Designing a small binder for Enterococcus HU

How can a helical protein grip a β-sheet face where greasy side chains lie among charged ones and backbone groups need hydrogen-bond partners? That is the problem at this site on HU, a DNA-binding protein from Enterococcus. Nothing here has been measured: all structures and effects on binding are model predictions.

Target: MIGRRDLAKEVAAEIEMDAQIIQNLFSLLLDKMIEHLQNGEEIHFKSFGSFLLVEKEGGIRDPETDEEEIKRERSLVFVPGSKLKDAALNKASV

Starting binder: MSRLERIIRKIIRILKRRYPEVKKYFEDEDEVVESTLEVIKEQIGDSRISYRSAIKIVYIVAFNLSDDYDYEEVESVYSEILTDEELVKEVEKQ

Co-folded model of the target and the binder:
Amino acid sequence: MIGRRDLAKEVAAEIEMDAQIIQNLFSLLLDKMIEHLQNGEEIHFKSFGSFLLVEKEGGIRDPETDEEEIKRERSLVFVPGSKLKDAALNKASV
Amino acid sequence: MSRLERIIRKIIRILKRRYPEVKKYFEDEDEVVESTLEVIKEQIGDSRISYRSAIKIVYIVAFNLSDDYDYEEVESVYSEILTDEELVKEVEKQ
């Protein structure tokens, strides 16, 4: 399993920088993504994919009126771009 | 053909008519349908989604299958889709 630290070490080695600096920058980038998603703003990375906010409908019964009220729940969906899909499929199943 | 697949194909037809500039992203409609069904099945499951959310997924899937899309064009059309109430009403009609 490869995580943020592992990727930061690889990048740092390639550009001859401190791995901790790269990891901190990556963490800040992720924080910015979270802030935009919290504000209802979707994120599109060309050639990589898109992070979408999708509304799901769920029924909730109001105990006072015994009526079902539909509440819209926001869900995160990731749509991979063609490059990312091709990477996964080039190691395709048997 | 499932009801969800019929709705997805209806969305594609309406998008191509209302936004002719995005027709190029729907040349392989079957691929768009298959990818959309996969996203919904795997990331949303059996939950109901709004028609607007279905429209968003279809459009985002379509351009993410392209290796080279015009980001400014795609973003401009997406902004219009997000507020196009007549699009949603047309998809809802029997």

The binder's second and third helices lie against target V54, V77 and V79, and the loop between them pairs with the backbone of target E55 and E57. Each variant is compared with the template, the best design so far.

1. With V to I at position 39 and N to Q at position 64, predicted binding goes up. Binder I39 still rests on target V79. The longer Q64 keeps its bonds to target S50 and S82 and reaches the backbone of F45 and S47, a plausible source of the gain. Both edits enter the template.

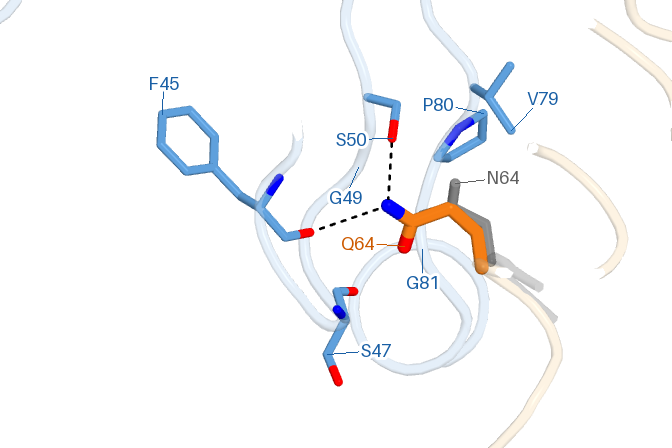
N to Q at position 64 near target F45, S47 and S50, with the old side chain gray, the new orange and the target blue. In every panel, a dashed line is a polar contact in that particular model; the discussion ignores those that don't recur across predictions.

2. If R to G at position 48 and Y to K at position 78 are applied, predicted binding stays flat. Binder G48 preserves the backbone bond to target E57, which needs no side chain. Binder K78 trades a hydrogen bond with target E42 for a salt bridge and also bonds to H44. The template stands.

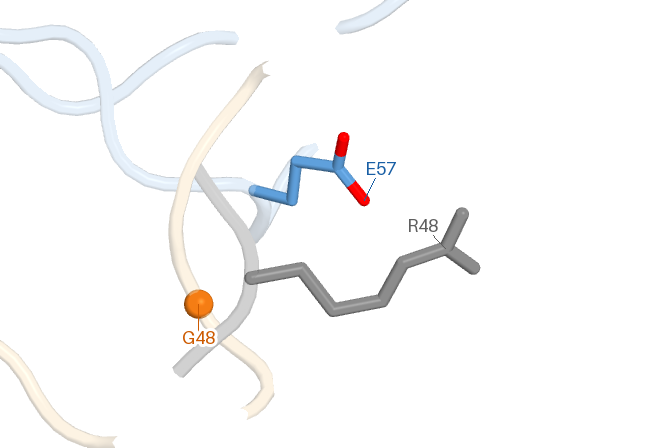
R to G at position 48, beside target E57.

3. We try R to Y at position 48 and K to N at position 56; binding drops, per the model. Binder Y48 touches target E57 without the backbone bond. Short, neutral N56 loses the salt bridge to target E42 and the bond to L53's backbone. Either loss could matter, and neither edit is kept.

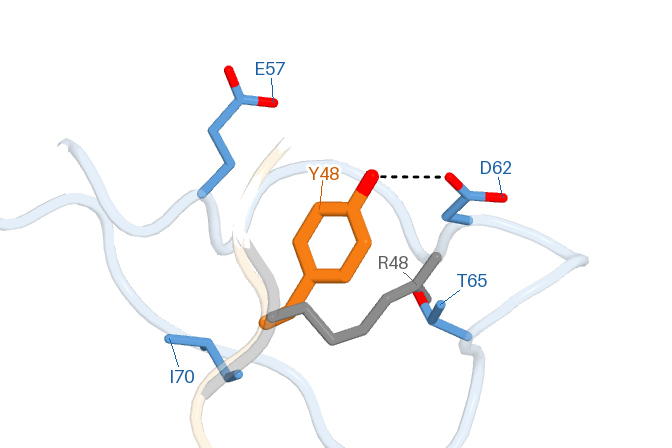
R to Y at position 48 near target E57, with the old binder laid onto the new pose.

4. What happens with R to N at position 48 and I to F at position 57 is that predicted binding falls sharply. Binder N48 retains the backbone pairing, while F57 touches target V77 as well as V54. The contacts do not explain the fall, though the ring may be too bulky.

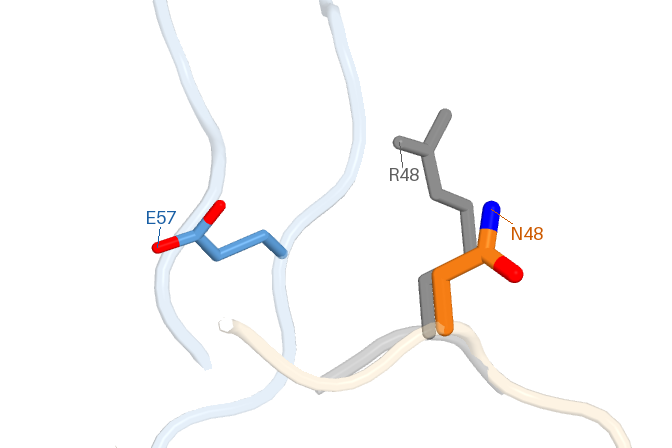
R to N at position 48, beside target E57.

5. Apply I to A at position 60 and F to Y at position 63, and binding is expected to go up. Binder A60 releases target H44 but stays against L52 and V79. Where F63 only grazed target S50, tyrosine's hydroxyl lets it bond to S50 and H44. Alanine may make room for this, and both edits join the template.

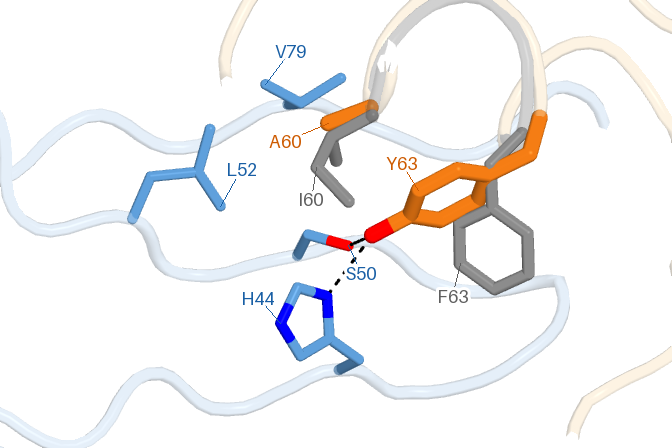
I to A at position 60 and F to Y at position 63, with target H44, S50, L52 and V79.

6. We try S to P at position 50, L to N at position 65 and S to N at position 66; modelled binding holds steady. Binder P50, lacking an amide hydrogen, exchanges a backbone bond with target E55 for side-chain contact. Binder N65 bonds to target K85, and N66 finds no lasting partner. The template is unchanged.

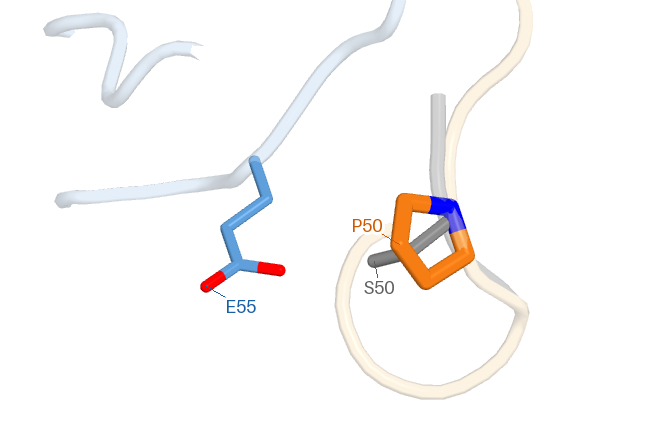
S to P at position 50, beside target E55.

7. With S to L at position 50 and S to R at position 53, predicted binding goes far down. Binder R53 gains a salt bridge to target E55, but neither edited position bonds to E55's backbone any longer, and binder R48 loses its backbone bond to target E57. The larger side chains probably pry the loop off the strand.

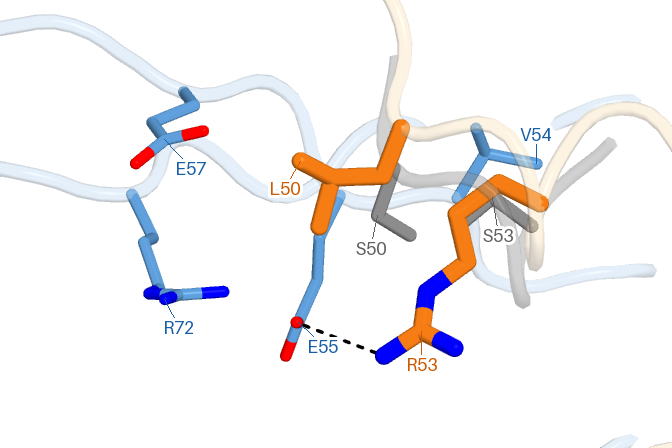
S to L at position 50 and S to R at position 53, with target V54, E55 and E57.

8. If R to P at position 48 and Y to F at position 78 are applied, computed binding stays flat. Binder P48 gives up the template's salt bridge to target E57 but holds the backbone bond. F78 loses its hydrogen bond to target E42 while lying against E42, H44 and L52. Both lost interactions seem dispensable, but the template stays.

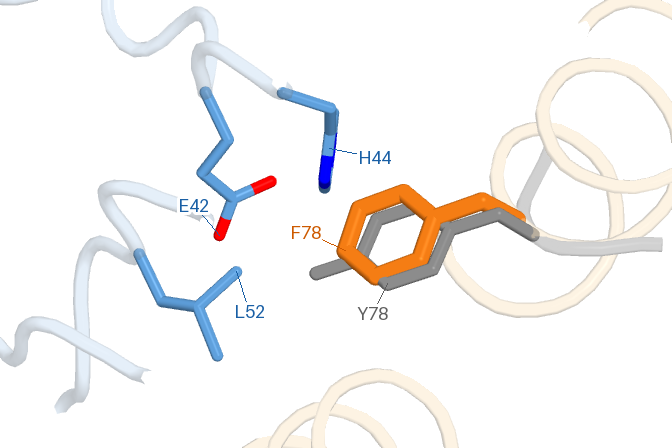
Y to F at position 78, with target E42, H44 and L52.

9. We try Q to W at position 43, R to Y at position 48 and S to K at position 53; binding drops steeply, per the model. Binder W43 and Y48 keep their bonds to the target backbone. However, K53 loses serine's bond to target E55, and binder S50 lets go of E55 too. As in variant 7, a long residue at 53 may disrupt the pairing.

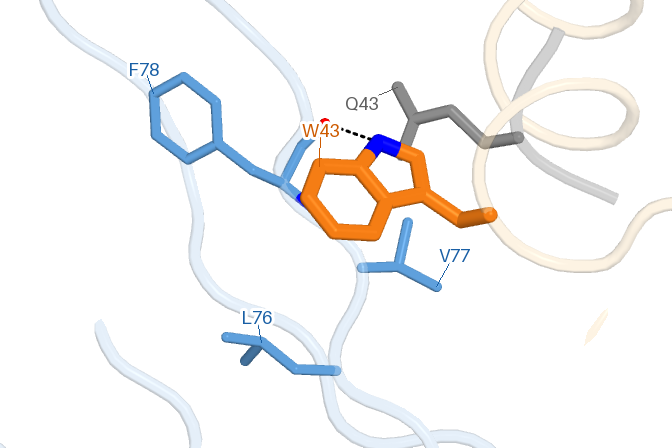
Q to W at position 43, with target L76, V77 and F78.

10. With Q to E at position 43 and R to P at position 48, predicted binding plunges. The model cannot place this binder reliably, so its contacts are unknown. Since variant 8 tolerates P48, suspicion falls on E43: a carboxylate cannot donate a hydrogen bond to target F78's backbone as glutamine can.

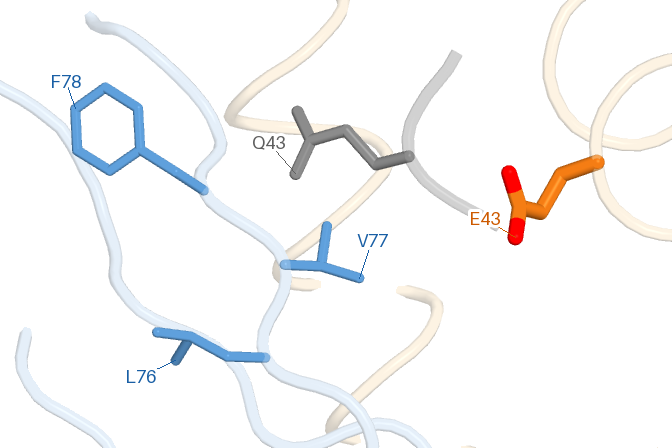
Q to E at position 43 near target V77 and F78, with the variant laid onto the earlier design's pose.

11. Apply S to Y at position 47 and I to F at position 57, and binding is expected to go far down. Binder Y47 touches target K56, as serine did. F57 shifts from target V54 to L52, V77 and V79, while binder A60 loses V79. This repeat of variant 4's fall suggests that the ring crowds the hydrophobic patch.

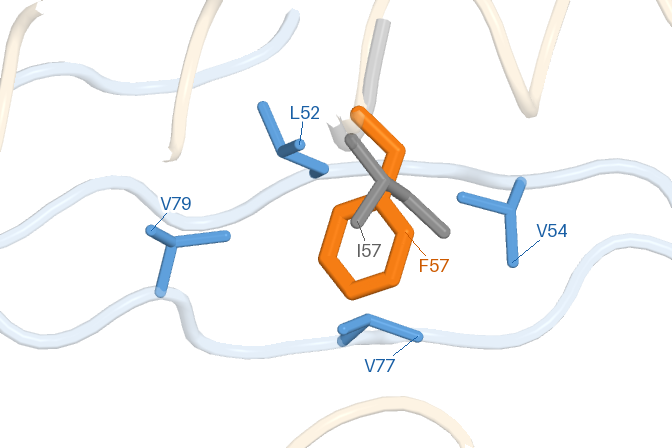
I to F at position 57, among target L52, V54, V77 and V79.

12. We try A to V at position 60 and Y to V at position 78; modelled binding drops. Binder V60 touches the same residues as alanine, but V78 no longer reaches target E42 or H44, and binder Y63 loses its bonds to target H44 and S50. Crowding at 60 or lost reach at 78 could be responsible.

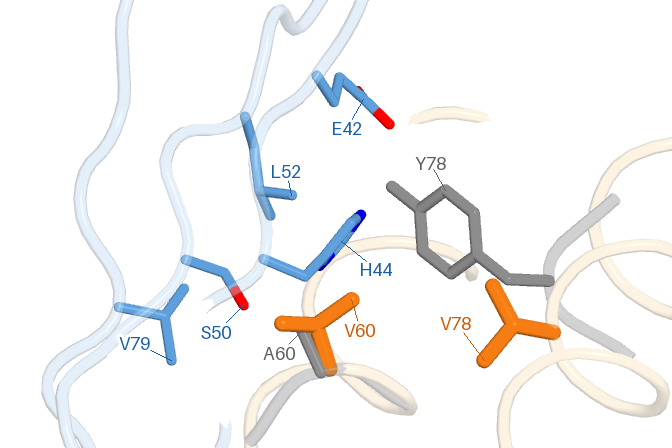
A to V at position 60 and Y to V at position 78, with target E42, H44, L52 and V79.

13. What happens with I to N at position 39 and S to G at position 47 is that predicted binding goes down. Polar N39 only brushes target V79, which isoleucine covered, and binder G47 loses target K56. Uncovering a hydrophobic side chain is probably part of the cost.

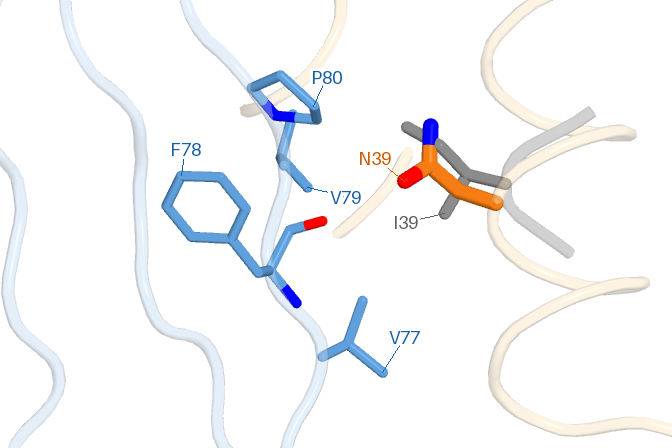
I to N at position 39, near target F78, V79 and P80.

14. If I to Y at position 44 and S to H at position 50 are applied, predicted binding falls a long way. Binder Y44 spreads from target V77 to V54 and K56, and H50 keeps the E55 backbone bond while reaching R72. Yet binder Q43 loses its bond to target F78, so the added bulk may displace a more valuable contact.

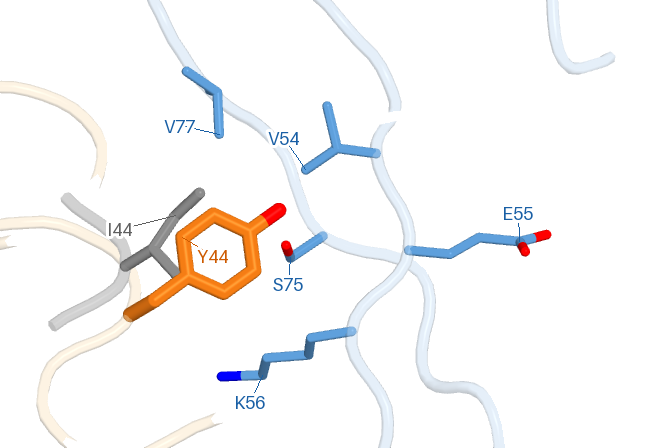
I to Y at position 44, with target V54, K56 and V77.

15. We try Q to V at position 43 and L to F at position 65; binding drops heavily, per the model. Binder V43 still touches target V77 and gains a backbone bond to K56, but its side chain cannot bond to F78. Binder F65 leans against target K85, which leucine only skimmed. Either edit could carry the penalty.

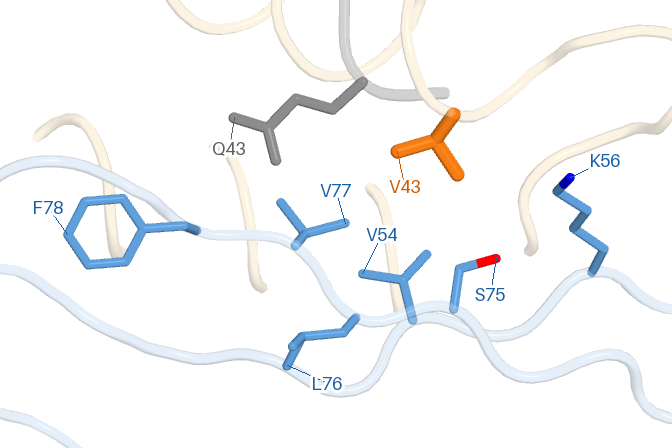
Q to V at position 43, with target K56, V77 and F78.

16. With V to I at position 32, S to P at position 50 and E to N at position 75, predicted binding goes up. Binder position 32 stays clear of the target, and P50 swaps its backbone bond for contact with target E55 and R72. Unlike glutamate, N75 bonds to target H44, as binder Y69 now does in place of Y63. Since P50 brings no gain in variant 6, this regrouping is a plausible cause. All three edits enter the template.

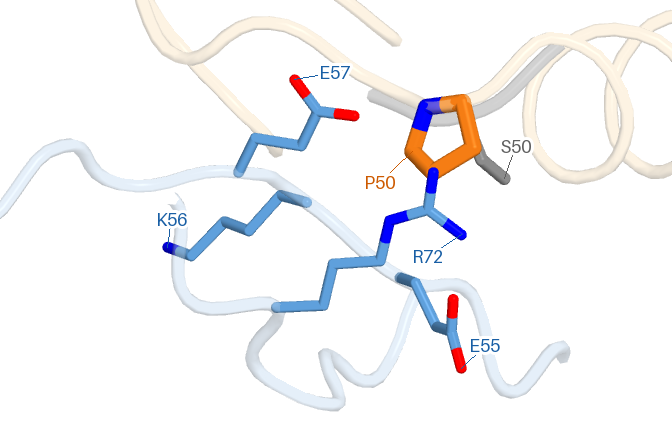
S to P at position 50, with target E55 and R72.

17. Apply S to W at position 35, Q to H at position 64 and L to A at position 65, and binding is expected to go down. Binder W35 replaces a hydrogen bond to target K85 with simple contact, and A65 remains peripheral. H64 holds target S50 and S82 but loses the backbone bonds to F45 and G49, perhaps because a rigid ring cannot follow glutamine's path.

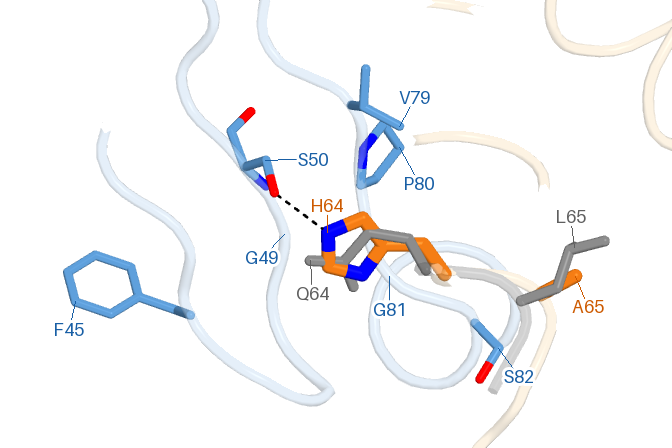
Q to H at position 64 and L to A at position 65, with target F45, G49, S50 and S82.

18. We try L to F at position 65 and Y to L at position 69; modelled binding drops sharply. Binder F65 again meets target K85. L69 still touches target K46 but loses tyrosine's bonds to H44 and K46, and binder D68 loses its salt bridge to K46. This polar network likely matters, though F65 also features in variant 15's fall.

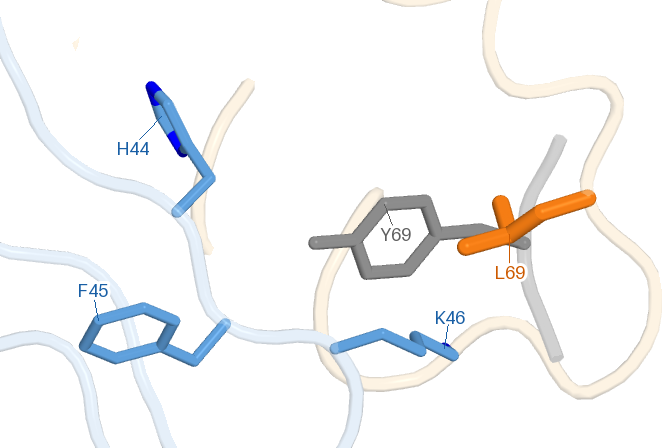
Y to L at position 69, with target H44, F45 and K46.

The best design is variant 16, which includes the edits of variants 1 and 5. It has a confidently modelled interface and is predicted to bind far better than the start.

Final binder: MSRLERIIRKIIRILKRRYPEVKKYFEDEDEIVESTLEIIKEQIGDSRIPYRSAIKIVYAVAYQLSDDYDYEEVNSVYSEILTDEELVKEVEKQ

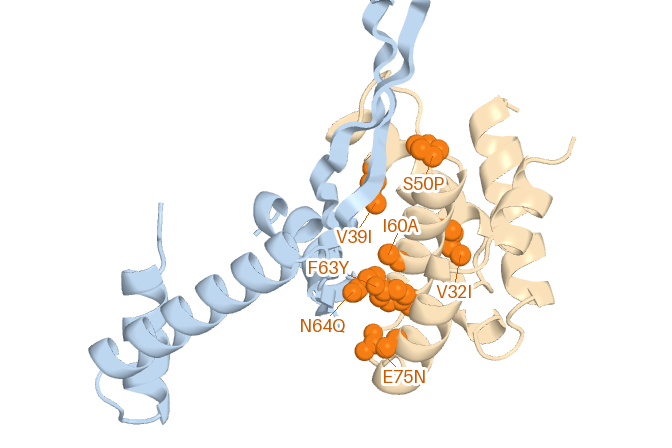
The final complex, with the target pale blue, the binder pale orange and side chains that differ from the start as orange spheres.

What does this target want? Because edits came in groups, each preference is an inference. The predictions favor aliphatic side chains over target L52, V54, V77 and V79: isoleucine at binder positions 39, 44 and 57, and alanine at 60. Around that patch, they favor binder Q43, S53 and Q64 for hydrogen bonds to the target backbone, and K56 opposite target E42. Binder Y63, Y69 and N75 supply rings and polar groups around target H44 and K46.

The models tolerate glycine or proline at binder position 48, proline at 50, and lysine or phenylalanine at 78. They disfavor designs with aromatic rings at 44, 57 or 65, long basic residues at 53, leucine or histidine at 50, or any tested replacement for Q43. Above all, avoid bulk that gains contact at the expense of hydrogen bonds to the target's backbone.